# Design review: a nanobody against CowN

The target was the N(2)-fixation sustaining protein CowN from Alphaproteobacteria.

Target sequence: MNDQTPDRYVTFMGIACDTNADRLCEMLAARMAGNDSRWVAYFEKKLAENAQMGHDRLRFIGAQVNALMSFFEEEDDEAALALLWHIEHHCL

Starting nanobody, numbered sequentially rather than by an antibody scheme: QVQLVESGGGSAQPGGSLRLSCAVSGSIDGPHLAGWFRQAPGKQRELVARISPRGDRTNYADSVKGRFTISRDNGWNTVYLQSNSLKPEDSAVYYCNVLTYNEGTEEVYRYWGQGTQVTVSS

Backbone model:
Amino acid sequence: MNDQTPDRYVTFMGIACDTNADRLCEMLAARMAGNDSRWVAYFEKKLAENAQMGHDRLRFIGAQVNALMSFFEEEDDEAALALLWHIEHHCL
Amino acid sequence: QVQLVESGGGSAQPGGSLRLSCAVSGSIDGPHLAGWFRQAPGKQRELVARISPRGDRTNYADSVKGRFTISRDNGWNTVYLQSNSLKPEDSAVYYCNVLTYNEGTEEVYRYWGQGTQVTVSS
Repeated sequence: MNDQTPDRYVTFMGIACDTNADRLCEMLAARMAGNDSRWVAYFEKKLAENAQMGHDRLRFIGAQVNALMSFFEEEDDEAALALLWHIEHHCL
Repeated sequence: QVQLVESGGGSAQPGGSLRLSCAVSGSIDGPHLAGWFRQAPGKQRELVARISPRGDRTNYADSVKGRFTISRDNGWNTVYLQSNSLKPEDSAVYYCNVLTYNEGTEEVYRYWGQGTQVTVSS
């Protein structure tokens, strides 16, 4: 079935906080790819620090909400912003 | 379904003010990202201002910073744009916009209002 509804974004079902966190991190990685921004190095470092501390992706998002919002605002990635707000409201 | 109805447009003199309102109705499950866009004849629609669901983060186009203020009520029913120090260049149709994430369908949905005309005389 062709999804031709206007302004539709692909997202994920349920209040599945870890799955939503995984999707947001995938969207982050996609926006960082091929990007010369200083944000790339910043988030690579913060992701590595989070993993070194044994923290999951939801913990990473909670610690980086303001930075993530600023980055997605700069990149005009409204789908990522909408998911980030959803995670903050329901999962953090 | 979600409906957005803009109001508060009209004519103003340079230096004047208008307060735009966007009534949000229908089935919105929880907080949503909201914004105001505008489109002048022959131009592309452009972002004017964006506001977070809680109202604590705002973003403005450079052309309106310091003159326009976006706000919203606590119940997520209304989004406002206080438009001060109006210039002829602000003349456009102003559109309200919201983005929602639907957990059940796994989709981000974007909704637009019908627009309200702002005309600033020269």

Nothing here was measured; every structure and outcome is a prediction.

## 1. p.Tyr101Trp

With p.Tyr101Trp in CDR3, the complex was predicted to be much more stable. Tyrosine had hydrogen-bonded to target Asn20 and rested against Leu83 and His86. Tryptophan gave up that bond but extended the packing to target Arg23, Ala79 and Ala82. The pose shifted, and binder Asn59 met target Glu73. The larger ring probably covered more of the helical surface left open by the small alanines. This variant became the baseline.

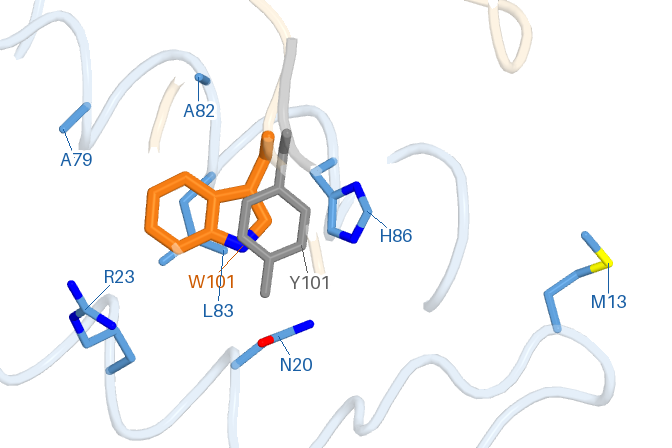
Close-up of p.Tyr101Trp, with the old side chain gray, the new one orange, and target residues, including Arg23, Ala79, Ala82, Leu83 and His86, blue. Throughout, dashed lines are the polar contacts of just the one model drawn; only those that persist from model to model count as bonds in the text.

## 2. p.Val108Thr

The call for p.Val108Thr in CDR3 was essentially flat predicted binding. Valine had covered target Ala79 and Ala82. Threonine, similar in shape but more polar, kept only Ala79, while binder Leu99 picked up Ala82, perhaps compensating. The baseline kept valine.

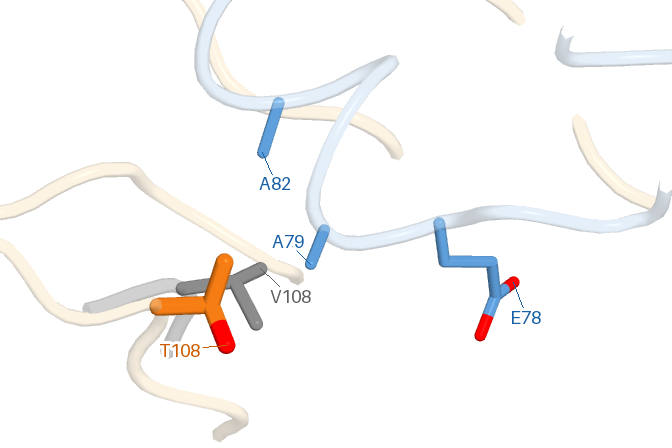
Position 108 in p.Val108Thr, beside target Glu78, Ala79 and Ala82.

## 3. p.Pro53Arg

p.Pro53Arg in CDR2 gave a far worse binder in the prediction. Proline had lain against target Trp85, and with arginine the nanobody could not be placed reliably. A long, charged side chain may fit poorly where a compact ring both met the indole and restrained the loop. The change was dropped.

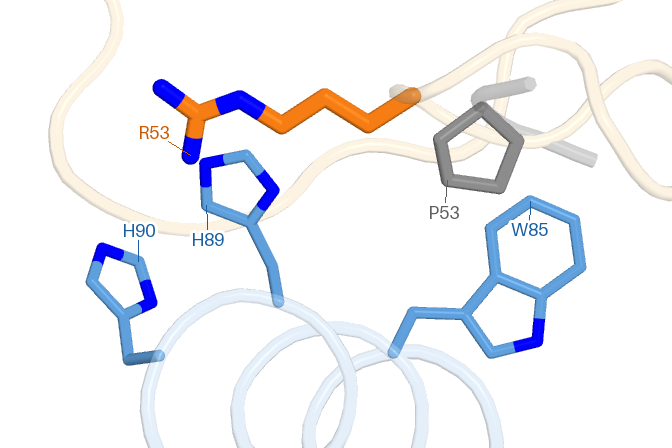
The p.Pro53Arg site with target Trp85, His89 and His90.

## 4. p.Pro31Asp and p.Pro53His

When p.Pro31Asp in CDR1 was combined with p.Pro53His, predicted binding fell steeply. Aspartate kept proline's contact with target His89, but histidine left target Trp85 and only grazed His89. Binder Arg54 lost its salt bridge to target Glu88, while binder Arg50 and Arg57 gained polar contacts with target Glu73 and Asn66, respectively. Disruption around Trp85 was a plausible cause, though the changes were not separated. Neither was kept.

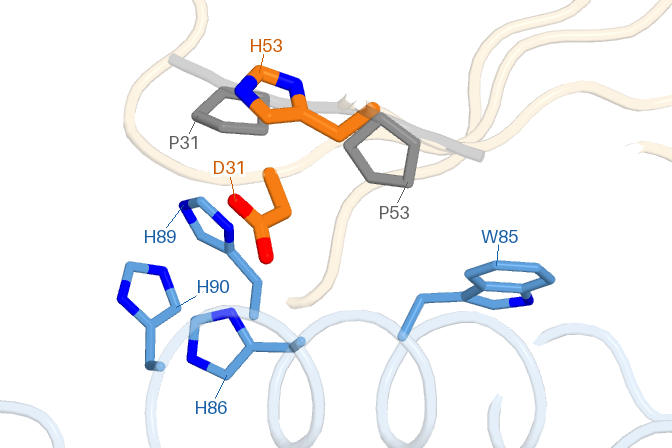
p.Pro31Asp and p.Pro53His near target Trp85 and His89, with the old binder superposed on the new pose.

## 5. p.Glu103Asp

For the p.Glu103Asp variant in CDR3, the modelled interface bound about as well as the baseline. Glutamate had touched target Ile15 and hydrogen-bonded to Asn20, His86 and the Ala16 backbone. Aspartate lost the Ile15 contact and the backbone bond, but lay against Ala16 and still bonded to Asn20 and His86. Binder Trp101 also gained a bond to target Asn20. Either carboxylate apparently suited this polar patch, and glutamate stayed.

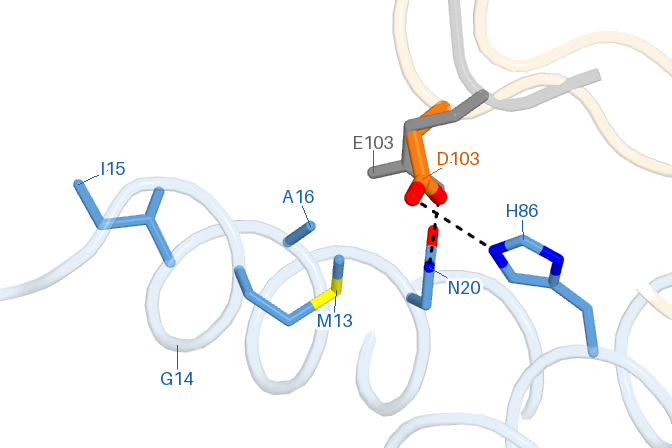
p.Glu103Asp among target Ile15, Ala16, Asn20 and His86.

## 6. p.Arg50His

Once the binder acquired p.Arg50His in CDR2, the computed complex was far less stable. Arginine had formed salt bridges with target Asp76 and Glu78, whereas the histidine variant had no dependable binding mode. Shorter and mostly neutral, histidine probably could not serve this acidic pair. Arginine was retained.

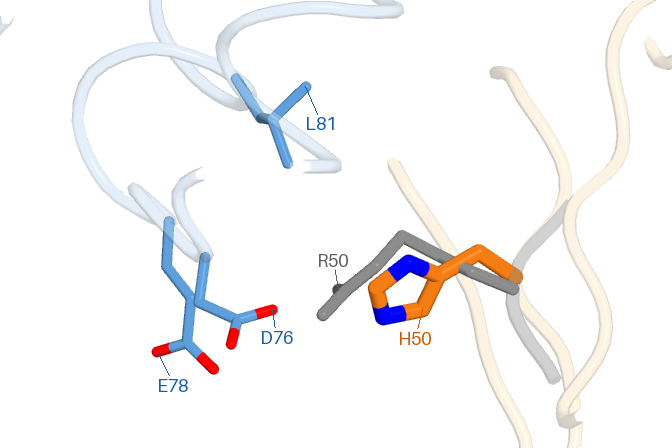
p.Arg50His opposite target Asp76, Glu78 and Leu81.

## 7. p.Trp101Phe

The prediction for p.Trp101Phe was that binding went sharply down. Phenylalanine kept target Leu83 and His86 and touched Asn20, but lost Arg23, Ala79 and Ala82. Binder Leu33 gained a contact with target Glu78. Like the original tyrosine, a single ring seemed too small to span the site. The baseline kept tryptophan.

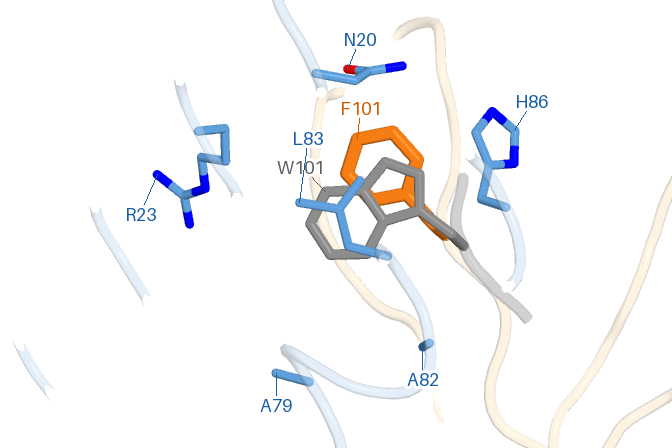
p.Trp101Phe with target Asn20, Arg23, Ala79, Ala82, Leu83 and His86.

## 8. p.Glu103His

p.Glu103His made a worse predicted binder. Glutamate's hydrogen bonds gave way to glancing contacts with target Ala16, Asn20 and His86, although binder Leu33 reached target Ala82. Since aspartate had been tolerated, the likely loss was the carboxylate's ability to accept bonds from several donors at once. The change was not adopted.

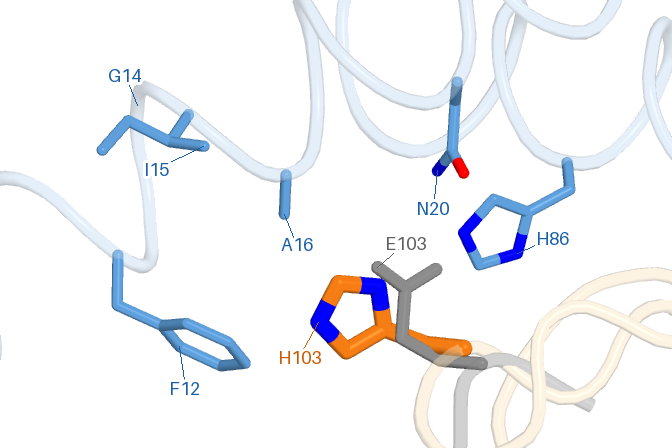
p.Glu103His beside target Ala16, Asn20 and His86.

## 9. p.Pro53Ile and p.Glu103Ile

With p.Pro53Ile and p.Glu103Ile together, expected binding dropped heavily. No credible placement emerged. The pair removed both the proline against target Trp85 and the carboxylate bonded to target Ala16, Asn20 and His86. Isoleucine's side chain cannot hydrogen-bond, but either change could have been responsible. Both were discarded.

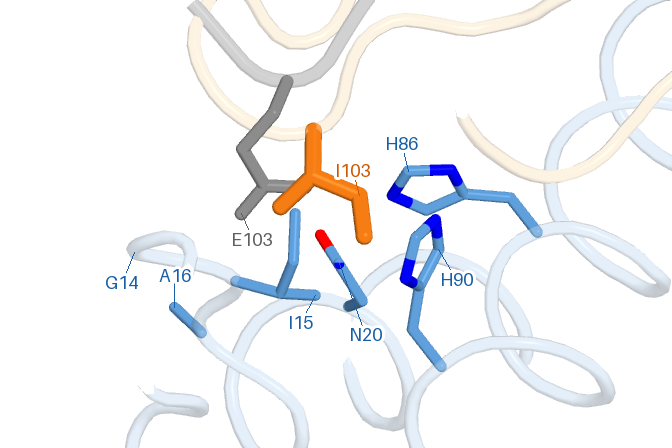
p.Glu103Ile near target Ala16, Asn20 and His86, with the variant superposed on the earlier pose.

## 10. p.Pro31Glu and p.Leu33Ile

For the CDR1 variant carrying p.Pro31Glu and p.Leu33Ile, the interface was predicted to bind much worse. Glutamate kept the contact with target His89 and added a hydrogen bond to it. Isoleucine held leucine's contacts with target Leu81 and Trp85 and added Ala82. Binder Glu103 lost its bond to target Asn20, but the contacts hardly explained so large a decline. Losing proline's rigidity may have mattered. The baseline was unchanged.

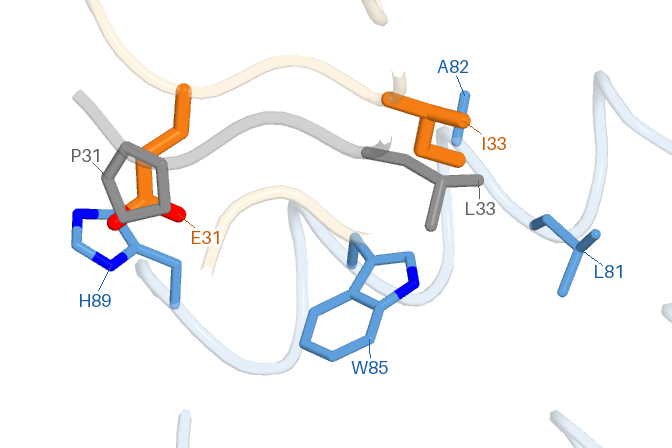
p.Pro31Glu and p.Leu33Ile against target Leu81, Ala82, Trp85 and His89.

## 11. p.Arg110His

Given p.Arg110His in CDR3, the complex was expected to be more stable. Arginine's salt bridge to target Glu78 was replaced by histidine resting against the same residue. The contacts did not explain the gain, though a second positive charge may have been unnecessary with binder Arg50 already paired to that glutamate. This variant became the baseline.

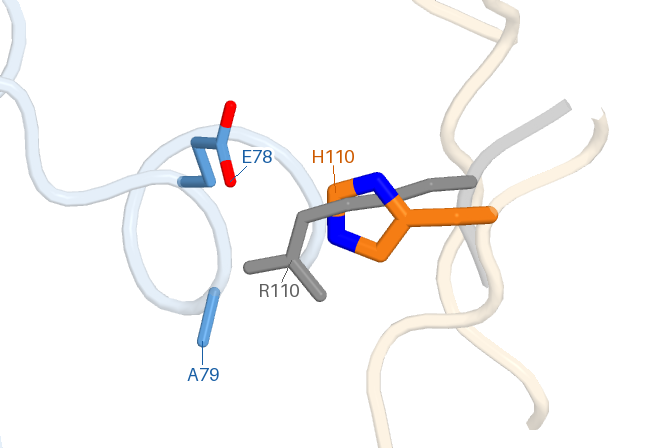
p.Arg110His next to target Glu78 and Ala79.

## 12. p.Ala34Met and p.Glu106Gly

The call for p.Ala34Met in CDR1 with p.Glu106Gly in CDR3 was that predicted binding went up. Neither residue at position 34 touched the target consistently. At 106, a backbone hydrogen bond to target Arg23 faded to a marginal contact, and binder Leu33 lost target Leu81. Internal packing or loop flexibility might have helped, but the contacts offered no explanation and neither change could be credited alone. Both entered the baseline.

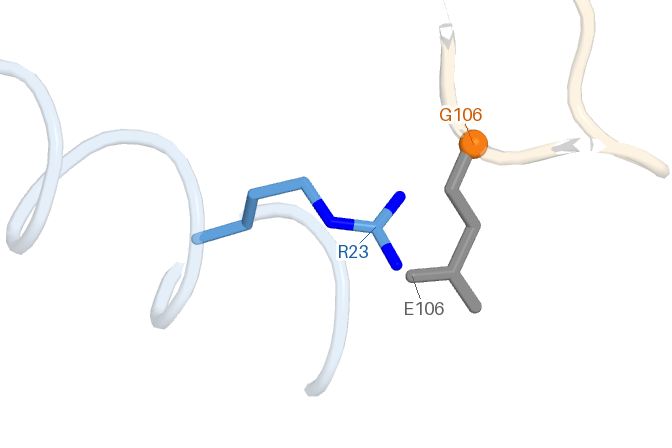
The p.Glu106Gly site beside target Arg23.

## 13. p.Trp101Tyr and p.His110Asn

p.Trp101Tyr with p.His110Asn yielded a much poorer binder in the model. Tyrosine kept target Ala82, Leu83 and His86 but lost Arg23, Ala79 and Met27, which tryptophan reached in this baseline. Asparagine preserved the hydrogen bond that histidine by then made to target Glu78. The pose shifted, binder Arg50 traded target Asp76 and Glu78 for Glu73, and binder Arg54 left target Trp85. Variants 1 and 7 made the smaller ring the likelier cause. Neither change was kept.

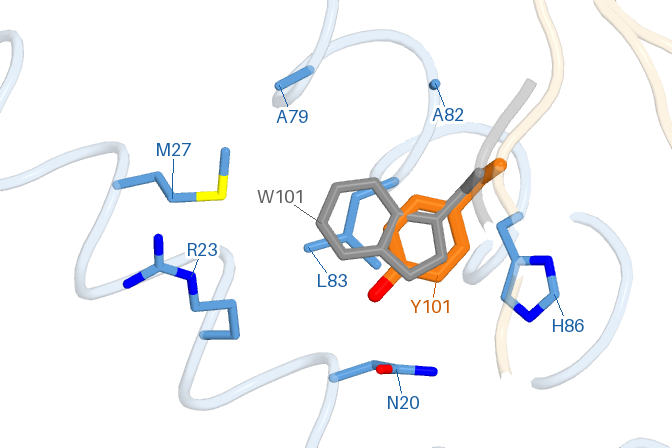
p.Trp101Tyr with target Arg23, Met27, Ala79, Ala82, Leu83 and His86.

## 14. p.Leu99Pro

What happened with p.Leu99Pro in CDR3 was that computed binding declined. Leucine had leaned on target Glu78, whereas proline touched Ala82. Binder Trp101 lost target Met27 and Ala82, and binder Pro31 lost target Trp85. Proline's constrained backbone may have unseated the nearby tryptophan. Leucine stayed.

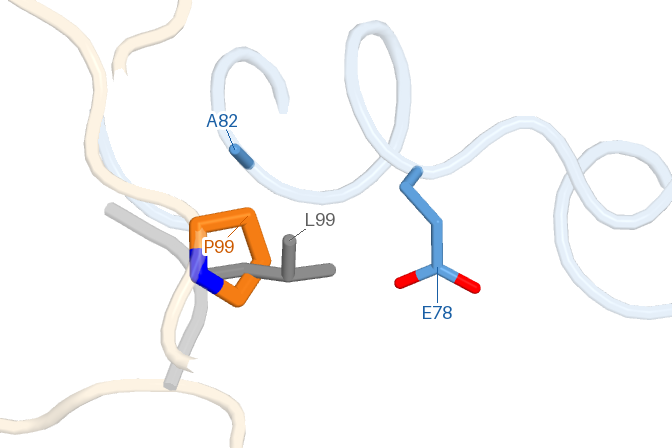
p.Leu99Pro near target Glu78 and Ala82.

## 15. p.Ser52Leu and p.Gly106Ile

For the variant combining p.Ser52Leu in CDR2 with p.Gly106Ile, predicted binding was far weaker. Serine had sat against target Trp85 and glycine had skimmed target Arg23, but the variant found no trustworthy pose. Leucine may have crowded the indole, or branched isoleucine may have strained CDR3. Both were dropped.

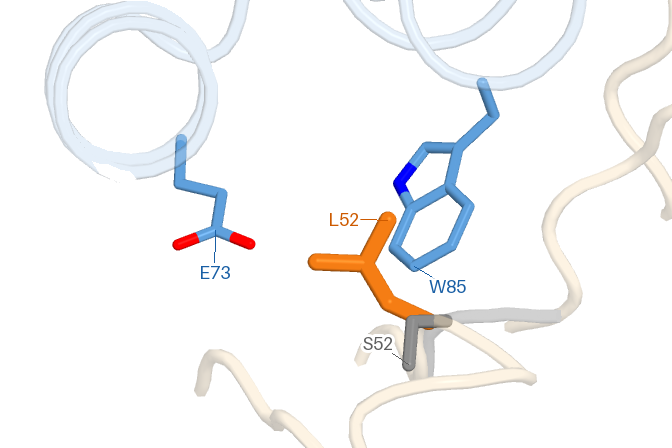
p.Ser52Leu near target Glu73 and Trp85, with the variant superposed on the earlier pose.

## 16. p.Gly106Leu

With p.Gly106Leu, the modelled complex was about as stable as before. Leucine made fuller contact with target Arg23 than glycine had, without evident benefit. The position could therefore accept bulk, which pointed tentatively to p.Ser52Leu in the previous variant, although isoleucine differs from leucine in shape. The baseline kept glycine.

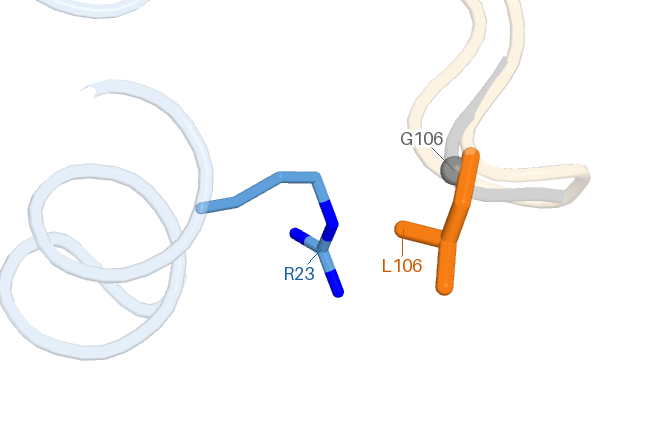
p.Gly106Leu alongside target Arg23.

## 17. p.Arg57Lys

The forecast for p.Arg57Lys in CDR2 was weaker binding. Arginine had lain against target Met69, hydrogen-bonded to Ser70 and formed a salt bridge with Glu73. Lysine touched target Asn66, Met69 and Trp85 but made neither polar link. Binder Arg50 swapped target Asp76 for Glu73, and binder Pro31 and Arg54 lost target Trp85. Charge alone seemed insufficient without the broad guanidinium group. Arginine was retained.

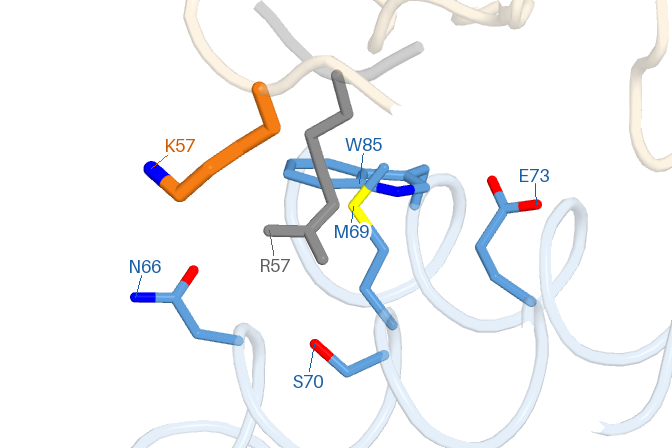
p.Arg57Lys among target Asn66, Met69, Ser70, Glu73 and Trp85.

## 18. p.Trp101Asp

p.Trp101Asp produced a far worse predicted binder. Tryptophan had stretched from target Arg23 and Met27 across Ala79, Ala82, Leu83 and His86, whereas aspartate left the nanobody without a convincing placement. A small, charged group presumably could not cover this largely nonpolar site. The change was rejected.

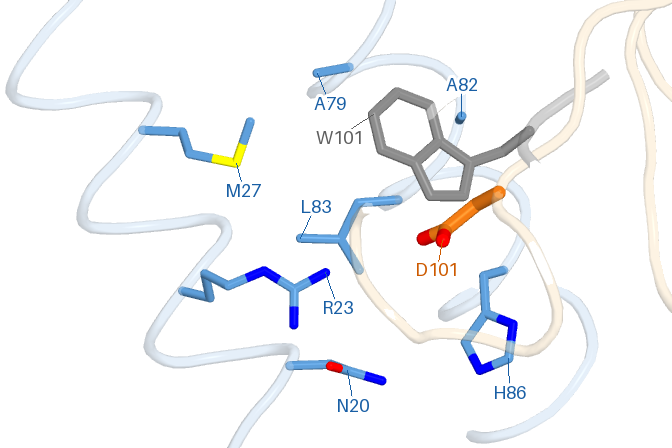
p.Trp101Asp with target Arg23, Met27, Ala79, Ala82, Leu83 and His86.

## The final design and what CowN favored

The best design was variant 12, carrying p.Ala34Met, p.Tyr101Trp, p.Glu106Gly and p.Arg110His. It was predicted to bind far better than the starting nanobody, with a confidently modelled interface.

Final sequence: QVQLVESGGGSAQPGGSLRLSCAVSGSIDGPHLMGWFRQAPGKQRELVARISPRGDRTNYADSVKGRFTISRDNGWNTVYLQSNSLKPEDSAVYYCNVLTWNEGTGEVYHYWGQGTQVTVSS

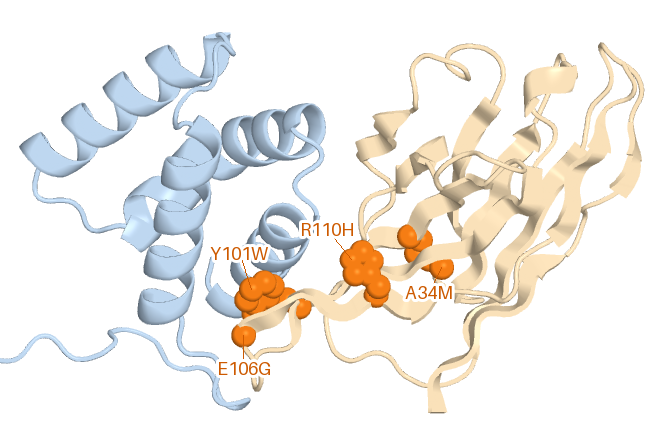
The whole final complex, with the target pale blue, the binder pale orange and side chains that differ from the start as orange spheres.

Above all, the predictions favored tryptophan at binder position 101, spanning the helical surface around target Ala79, Ala82 and Leu83. They also favored a carboxylate at binder 103 for target Asn20 and His86, arginine at 50 for target Asp76 and Glu78, and arginine at 57 for target Ser70 and Glu73. Binder 110 did better with histidine than arginine beside target Glu78.

Around target Trp85 and His89, the predictions favored keeping binder Pro31, Leu33, Ser52 and Pro53, although only position 53 was changed alone. Binder 106 and 108 showed some latitude, and Met34 was supported only together with Gly106. The changes to avoid were smaller side chains at 101, histidine at 50 or 103, lysine at 57, proline at 99 and replacement of the proline at 53.